# Mutating a nanobody against a Sphingomonadaceae cupin domain-containing protein

The target is a cupin domain-containing protein from Sphingomonadaceae.

Target sequence: MNRFLIAASLAAMAPAPAMAQDAPGAPGAYVTAGQIAAARARAVAGVRPGHGTSSQALMTYGPYTAKLEYHTGPNIANAHPGQAELFQALEGSGAMVTGGTIVRSGESSSIVGGTERRIAAGDVFIVPEGMPHWFPRVDGHLVMISVMLPAPAPITAITTK

Starting nanobody, numbered sequentially along the chain: DVQLVESGGGLVQAGGSLGLSCAASGTDSSKLFVGWYRQAPGKQREMVATSNPFSRTYYADSAKGRFTISRDNAKNTVYLQMNSLKPEDTAVYYCNYEPDNGDDPDDFYWGQGTQVTVSS

Folding the sequences together gives this model.
Amino acid sequence: MNRFLIAASLAAMAPAPAMAQDAPGAPGAYVTAGQIAAARARAVAGVRPGHGTSSQALMTYGPYTAKLEYHTGPNIANAHPGQAELFQALEGSGAMVTGGTIVRSGESSSIVGGTERRIAAGDVFIVPEGMPHWFPRVDGHLVMISVMLPAPAPITAITTK
Amino acid sequence: DVQLVESGGGLVQAGGSLGLSCAASGTDSSKLFVGWYRQAPGKQREMVATSNPFSRTYYADSAKGRFTISRDNAKNTVYLQMNSLKPEDTAVYYCNYEPDNGDDPDDFYWGQGTQVTVSS
Repeated sequence: MNRFLIAASLAAMAPAPAMAQDAPGAPGAYVTAGQIAAARARAVAGVRPGHGTSSQALMTYGPYTAKLEYHTGPNIANAHPGQAELFQALEGSGAMVTGGTIVRSGESSSIVGGTERRIAAGDVFIVPEGMPHWFPRVDGHLVMISVMLPAPAPITAITTK
Repeated sequence: DVQLVESGGGLVQAGGSLGLSCAASGTDSSKLFVGWYRQAPGKQREMVATSNPFSRTYYADSAKGRFTISRDNAKNTVYLQMNSLKPEDTAVYYCNYEPDNGDDPDDFYWGQGTQVTVSS
């Protein structure tokens, strides 16, 4: 009875639409609610054992990138030099740790120290550039949109900056 | 096939300086997030410094003001200059590359490490 579901999955593997990347003079970028729902479905299908996060690209517009993140367990603690990261929680809840020291052991990445707070659907928050951040626990699952806000790209006239 | 080779470790007296190198092959390091980590005996491997593709940097509190990460894209090489070394800086130092600042540990590339020993 379930043998027919495989054919539908192959149709869902059609090429993702081309996202605008650094196109000068382009109009703004737009991702519809339907495209977000489709990205969520692909993120869910992409969950792998032993991996706490499955992500899907939503948008690339010049220096800005947006992703849908589907969390089912602890993710990888990280810090983004030169980039702030804005989050909006869409579904679920969990914990977030900021600051502290990133430690990695084998394939794990976590924070020692830092400040923990709870996050839930509807919350919007920003992690400043370079600040360590980590989502060590989720309550079932957590869905977020994240947007990287990088510092301006280097220019050839660096001595005038 | 990505390979990372650290070099420049050794024995140095406290207060001294040491420069580490990480030569990459099989990838273009100028487009990657790169970092230095260290692991002392009995401790977890901790982040020391990172740099994004635009040469913005982050330093752990233990390294700020003493260590400097830098890149030479022409040599596909990343450096860690360590000054004012202390005995607690004694560790194996690893370079790390992350292709897209990702959440997936399968995307981490590690070198084999280089030993730094700081004598008192």

All structures and binding changes here are computed predictions, with nothing measured at the bench.

## F54W + F108L

In the starting nanobody, F54 in CDR2 has no consistent target partner, while F108 in CDR3 rests against target I76 and R104. The double mutant is predicted to bind worse, so the starting sequence remains the current lead. The model cannot place the mutant reliably. Leucine may cover those two side chains less well than a flat ring, but either mutation could be responsible.

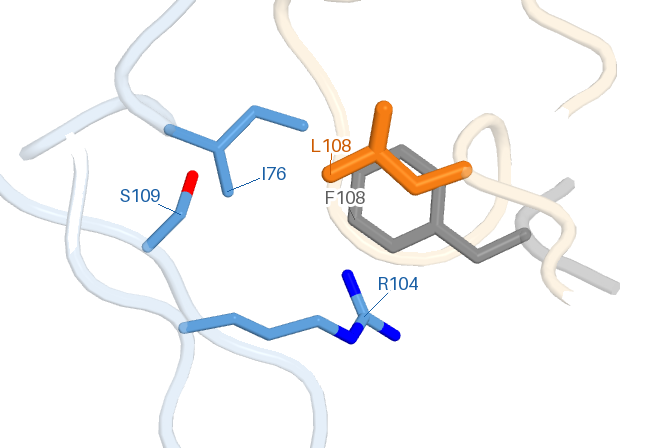
F108L beside target I76, R104 and S109, with the old side chain gray, the new one orange and target residues blue. Here and below, any dashes link polar atoms that lie close in one sampled model; the text goes by what most predictions agree on, which may be fewer bonds.

## Y58V

Y58 in CDR2 lies against target G130 and P132. Replacing it with valine is expected to hurt, and no dependable binding geometry emerges. Aromatic rings often sit well on proline and on the exposed backbone of glycine, so the shorter valine may give up useful contact in this version of the loop.

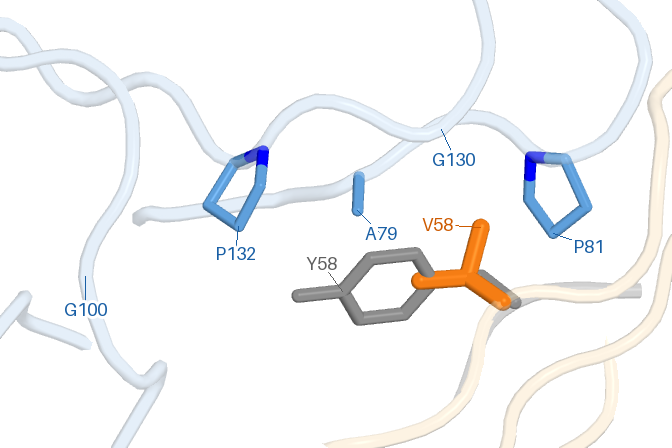
Y58V laid onto the earlier design's pose, near target P81, G130 and P132.

## F33Y + E98D

F33 in CDR1 contacts target P81, and E98 in CDR3 forms a salt bridge with target R104. These two conservative mutations are computed to be unfavorable, leaving the binder's placement uncertain. Aspartate keeps the charge but is one carbon shorter and may struggle to reach the arginine. The added hydroxyl at position 33 could also be at fault.

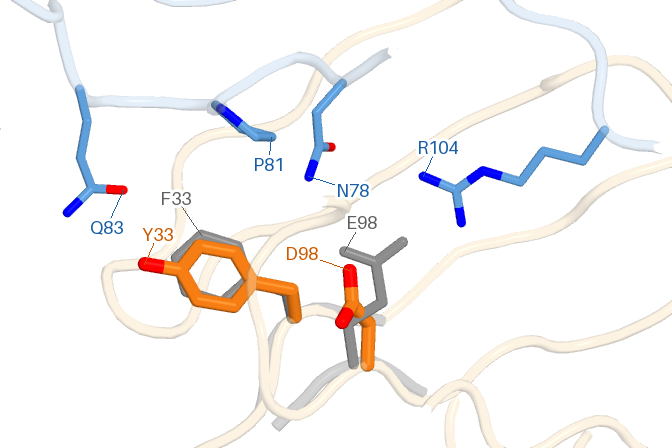
F33Y + E98D laid onto the earlier design's pose, with target P81 and R104.

## D103Y

D103 in CDR3 sits close to target E69, putting two negative charges together. With tyrosine there, the predicted effect is negative. There is no trustworthy complex to inspect, but removing a like charge is evidently not enough. The large ring may fit poorly in this polar spot.

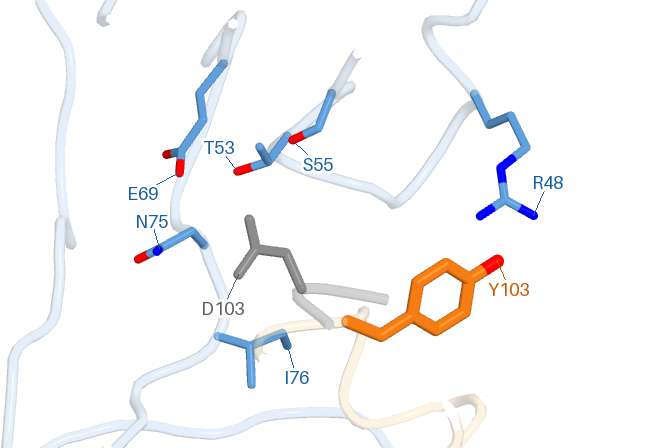
D103Y laid onto the earlier design's pose, near target T53, S55 and E69.

## F108V

This design changes only binder F108, the ring against target I76 and R104. By the model it is less likely to bind, and its orientation is unresolved. A short, branched valine probably cannot span both the isoleucine and the arginine, which suggests that shape matters here as well as hydrophobicity.

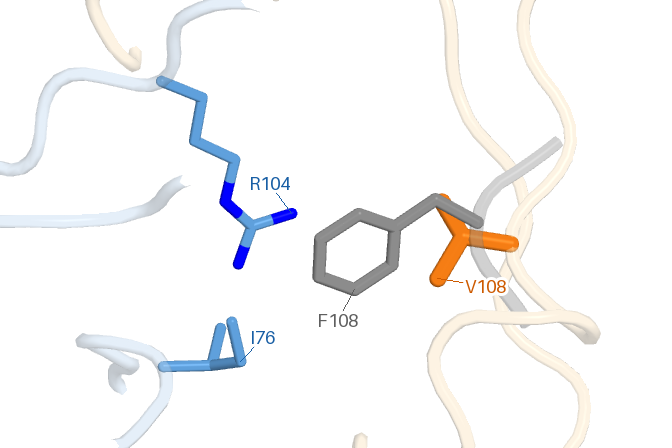
F108V laid onto the earlier design's pose, beside target I76 and R104.

## S51H

S51 in CDR2 only grazes target P81. Histidine at this position is expected to hurt, and the model finds no convincing arrangement of the two proteins. So faint a contact explains little, though the bigger side chain might disturb the base of CDR2.

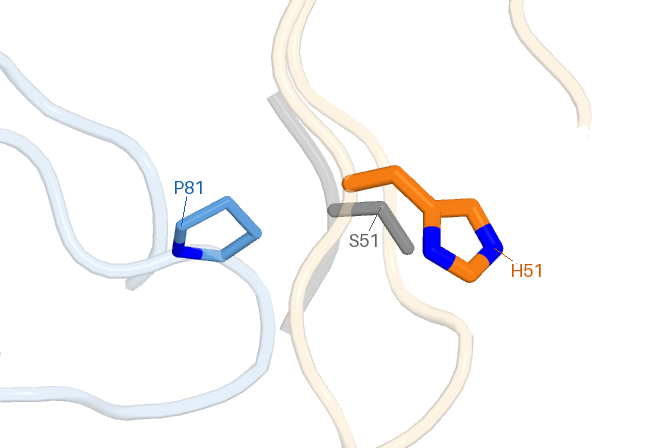
Binder S51H next to target P81.

## D104L + D106Y

Both of these CDR3 aspartates form salt bridges with target R48. Binder D104 also hydrogen bonds to target H51, while D106 lies near the like-charged target E107. Making both residues neutral and bulkier is computed to be unfavorable, with no reliable placement. Losing both partners for the arginine plausibly outweighs any relief from repulsion.

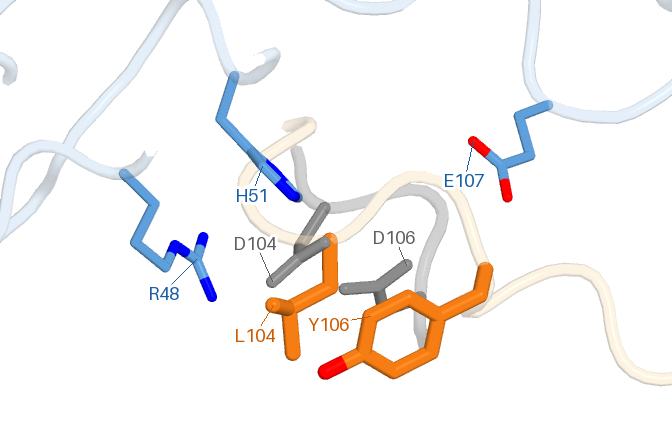
D104L + D106Y with target R48, H51 and E107.

## F33N + F54L

Still working from the starting sequence, this design removes two binder rings: F33, which lies on target P81, and F54, which has no regular contact. It is predicted to bind far better and becomes the current lead.

N33 only brushes the proline, and L54 still has no steady partner. Binder T50 now settles against target P81, while binder N96 loses its hydrogen bond to target R104 and binder P105 leaves target H51. A smaller residue at 33 may let the proline seat differently, but neither mutation is tested alone.

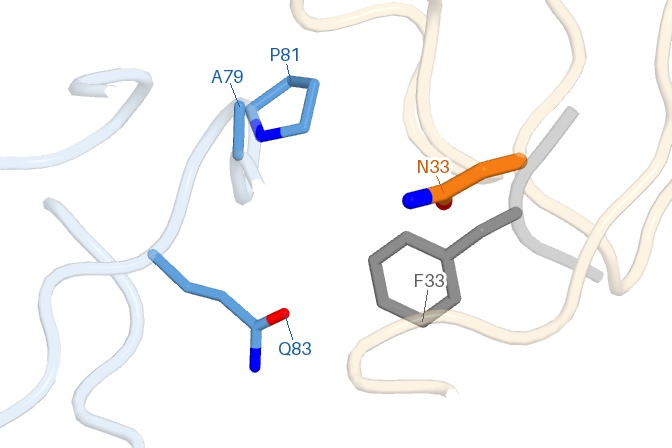
F33N near target A79, P81 and Q83.

## R56Y + F108Y

R56 in CDR2 runs along target P81 and G82 and forms a salt bridge with target E129. Binder F108 still covers target I76 and R104. Two tyrosines here give a negative predicted effect relative to the current lead.

Y56 keeps the packing and adds target A151 but has no salt bridge, and Y108 keeps both of its partners. The lost charge pair is the likeliest cost, although the hydroxyl at 108 may contribute.

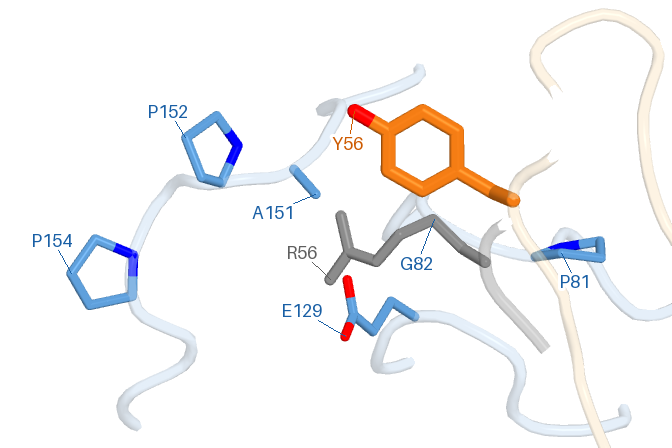
R56Y among target P81, G82, E129 and A151.

## N33H + R56Y + F108L

Binder N33 lightly touches target P81, R56 engages target P81, G82 and E129, and F108 sits on target I76 and R104. Mutating all three makes the design much less likely to bind, by the model.

The nanobody docks differently, with H33 on target T65, Y56 on target G62 and P63, and L108 without a stable partner. Altering all three CDRs probably removes too much support for the previous arrangement.

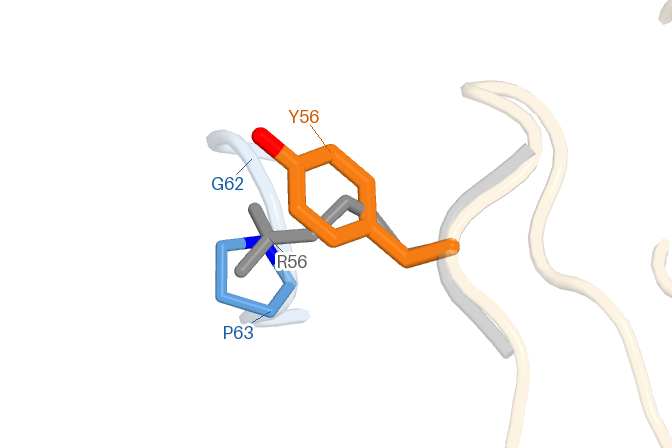
R56Y near target G62 and P63, with the old binder laid onto the new pose.

## E98G

Glycine removes the side chain of binder E98, and with it the salt bridge to target R104. This is expected to hurt badly, and no credible complex remains. The charge pair is probably an anchor, though glycine may also loosen the start of CDR3.

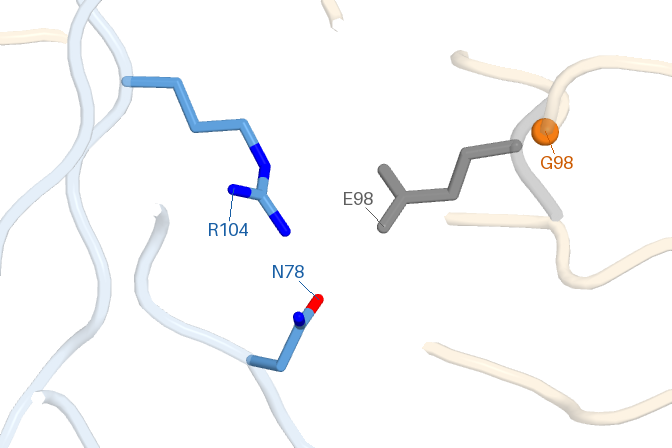
E98G laid onto the earlier design's pose, with target N78 and R104.

## N101D

N101 in CDR3 leans on target H80 and hydrogen bonds to it. Aspartate has nearly the same shape but carries a negative charge. The mutation is computed to be favorable and joins F33N + F54L in the current lead.

D101 stays against the histidine and gains a salt bridge with target K67. Binder D100 picks up a backbone hydrogen bond to target H80, and binder D106 is no longer close to target E107. Together these changes seem to outweigh placing the new charge near target E69 and E85.

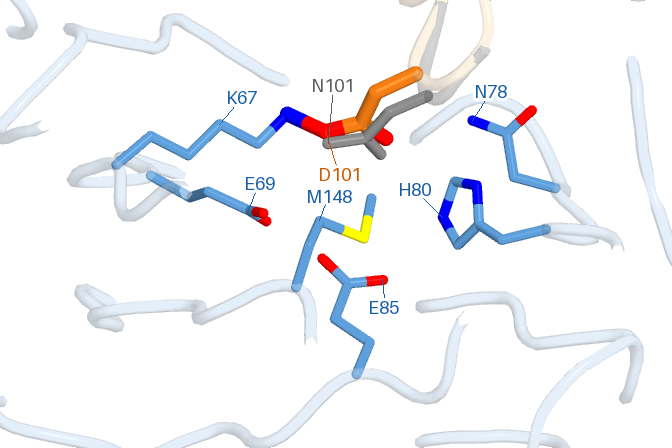
N101D with target K67, E69, H80 and E85.

## Y58V + D103E

In the current lead, binder Y58 covers target P81, G130 and P132, while binder D103 just skims target H51, T53 and I76. This pair of mutations is predicted to bind far worse. The model settles on no clear geometry. Loss of the tyrosine's packing would fit the result for Y58V alone, but the glutamate's share is unknown.

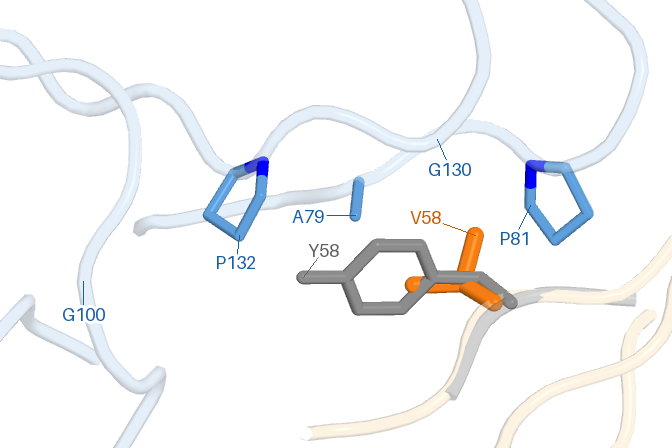
Y58V beside target P81, G130 and P132.

## E98L + G102P + F108Q

All three positions are in CDR3. E98 pairs with target R104, G102 makes a backbone hydrogen bond to target N78, and F108 contacts target I76 and R104. The predicted effect is strongly negative, with no reliable docking. Two of the arginine's partners change at once, and proline restricts a backbone that glycine leaves free, so any of the three could contribute.

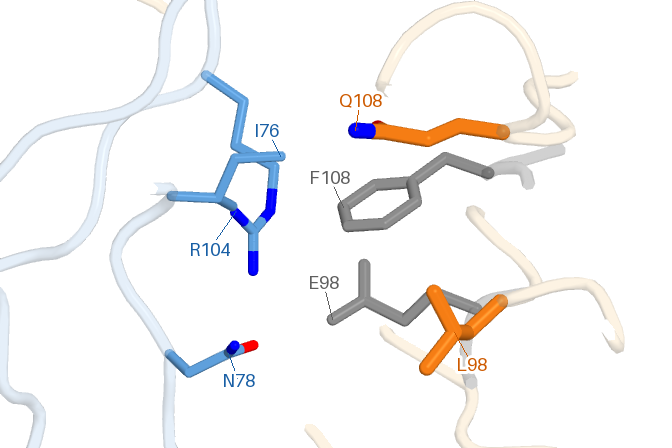
E98L and F108Q laid onto the earlier design's pose, with target I76, N78 and R104.

## S55G + Y58V + D103E

Binder S55 in CDR2 has no lasting target contact. It is mutated along with Y58, which lies on target P81, G130 and P132, and D103, which grazes target H51, T53 and I76. The combination is expected to help, and all three mutations enter the current lead.

V58 keeps target P81 and G130 but loses P132. The longer E103 reaches target T53, hydrogen bonds to target S55 and forms a salt bridge with target K67, a plausible source of the gain.

Only S55G separates this design from the much poorer Y58V + D103E, yet G55 has no steady partner, so its contacts do not explain the reversal. Glycine may allow CDR2 a backbone shape that accommodates the other changes.

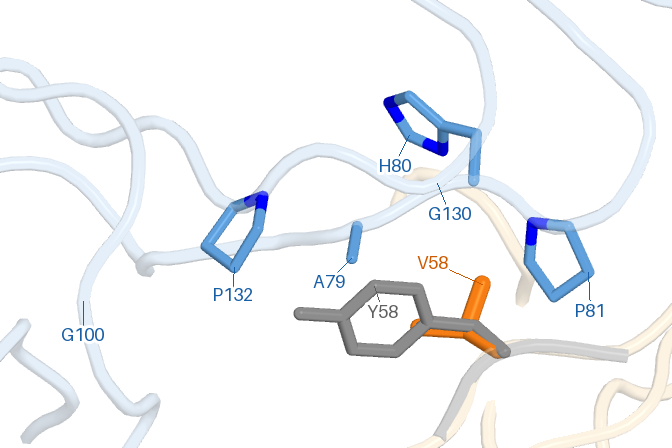
Y58V with target H80, P81, G130 and P132.

## D104I + P105T

In CDR3, D104 forms a salt bridge with target R48, and P105 nestles against target I76 and E107. Replacing both is computed to be highly unfavorable.

The binder shifts, I104 takes over the proline's partners, and T105 has no consistent contact. Binder D100 loses a hydrogen bond to target H80, D101 comes off that histidine, and binder D106 again approaches target E107. Giving up a salt bridge and a rigid proline together probably unsettles the whole loop.

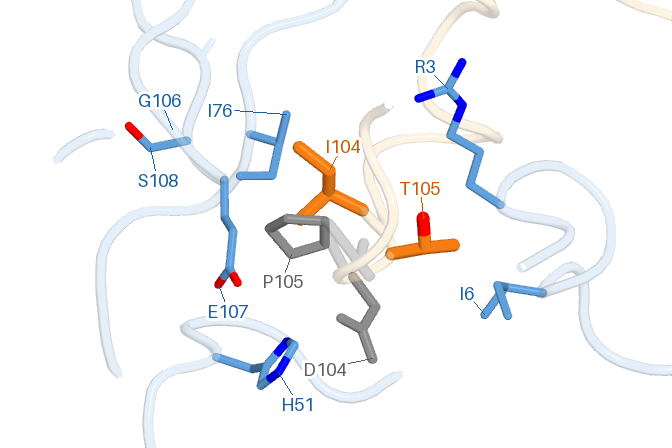
D104I + P105T near target H51, I76 and E107.

## N33W + G102S + D104E

Binder N33 makes glancing contact with target P81, as G102 does with target I76 and N78, while binder D104 pairs with target R48. The model rates this triple mutant far less likely to bind.

In a shifted complex, W33 lies on target P81, S102 has no regular partner, and E104 contacts and hydrogen bonds to target H51 instead of pairing with R48. Binder R56 gains contacts with target A151 and A153, and binder N96 bonds to target R104 again. These additions apparently cannot offset the lost salt bridge and the contacts that binder D100 and D101 lose with target H80.

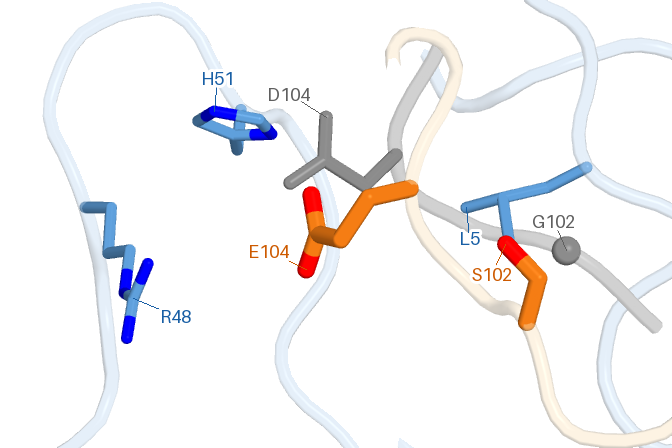
D104E and G102S with target R48 and H51.

## N52F + V58T

N52 in CDR2 touches target P81 and hydrogen bonds to its backbone, and binder V58 rests on target P81 and G130. The mutant is predicted to bind far worse, so the current lead stays. No dependable structure results. Phenylalanine cannot make the side-chain hydrogen bond, and threonine puts a hydroxyl into a largely nonpolar contact, so either could be the cause.

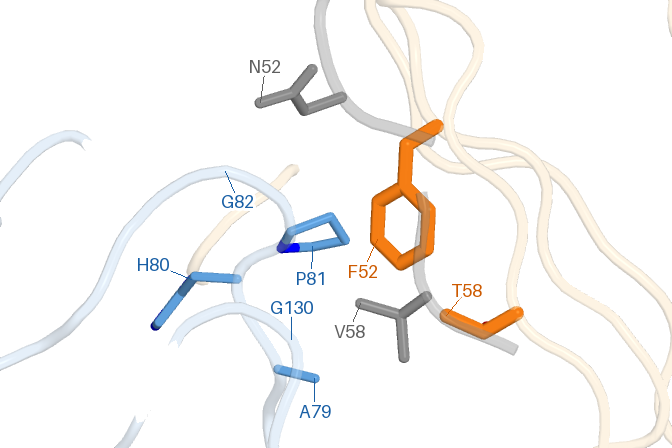
N52F + V58T near target P81, G82 and G130.

## The final design and what the predictions favor

The best design carries F33N + F54L + S55G + Y58V + N101D + D103E. It is predicted to bind far better than the starting nanobody, and its interface is modelled with confidence.

Final sequence: DVQLVESGGGLVQAGGSLGLSCAASGTDSSKLNVGWYRQAPGKQREMVATSNPLGRTVYADSAKGRFTISRDNAKNTVYLQMNSLKPEDTAVYYCNYEPDDGEDPDDFYWGQGTQVTVSS

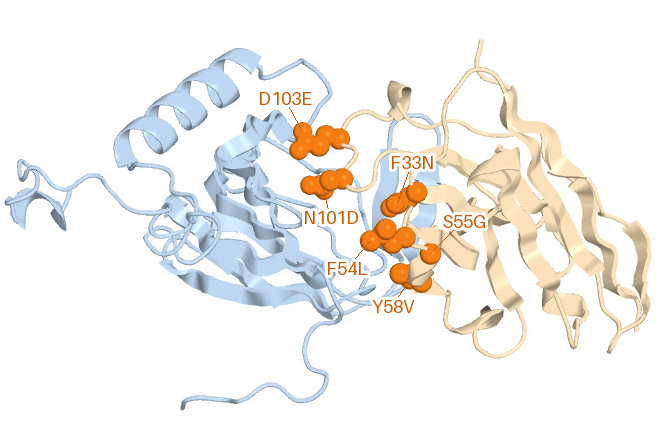
The whole final complex, with the target pale blue, the binder pale orange and side chains that differ from the start as orange spheres.

The predictions favor a binder that surrounds target R104, with glutamate at 98 for the charge and aromatic rings at 37, 108 and 110. Framework R45 and M47 add backbone hydrogen bonds to target R104 and I102, although no framework position is tested by mutation.

In CDR3, they favor well-placed acids: D101 and E103 for target K67, D104 for target R48, and D100 against target H80, with P105 resting on target I76 and E107. Around target P81, they favor N52 for its hydrogen bond, R56 for its salt bridge to target E129, and nonpolar contact at 58. Valine at 58 comes out ahead only alongside S55G + D103E, and the small N33 is tested only with L54, so those sets are best kept together.

The changes to avoid, by the model, are stripping the side chain from binder 98, shrinking the ring at 108, and adding bulky rings at 51 or 103. Designs that give up the salt bridges at binder 56 or 104 also fare worse in the predictions, even when they gain packing, though always with other mutations present.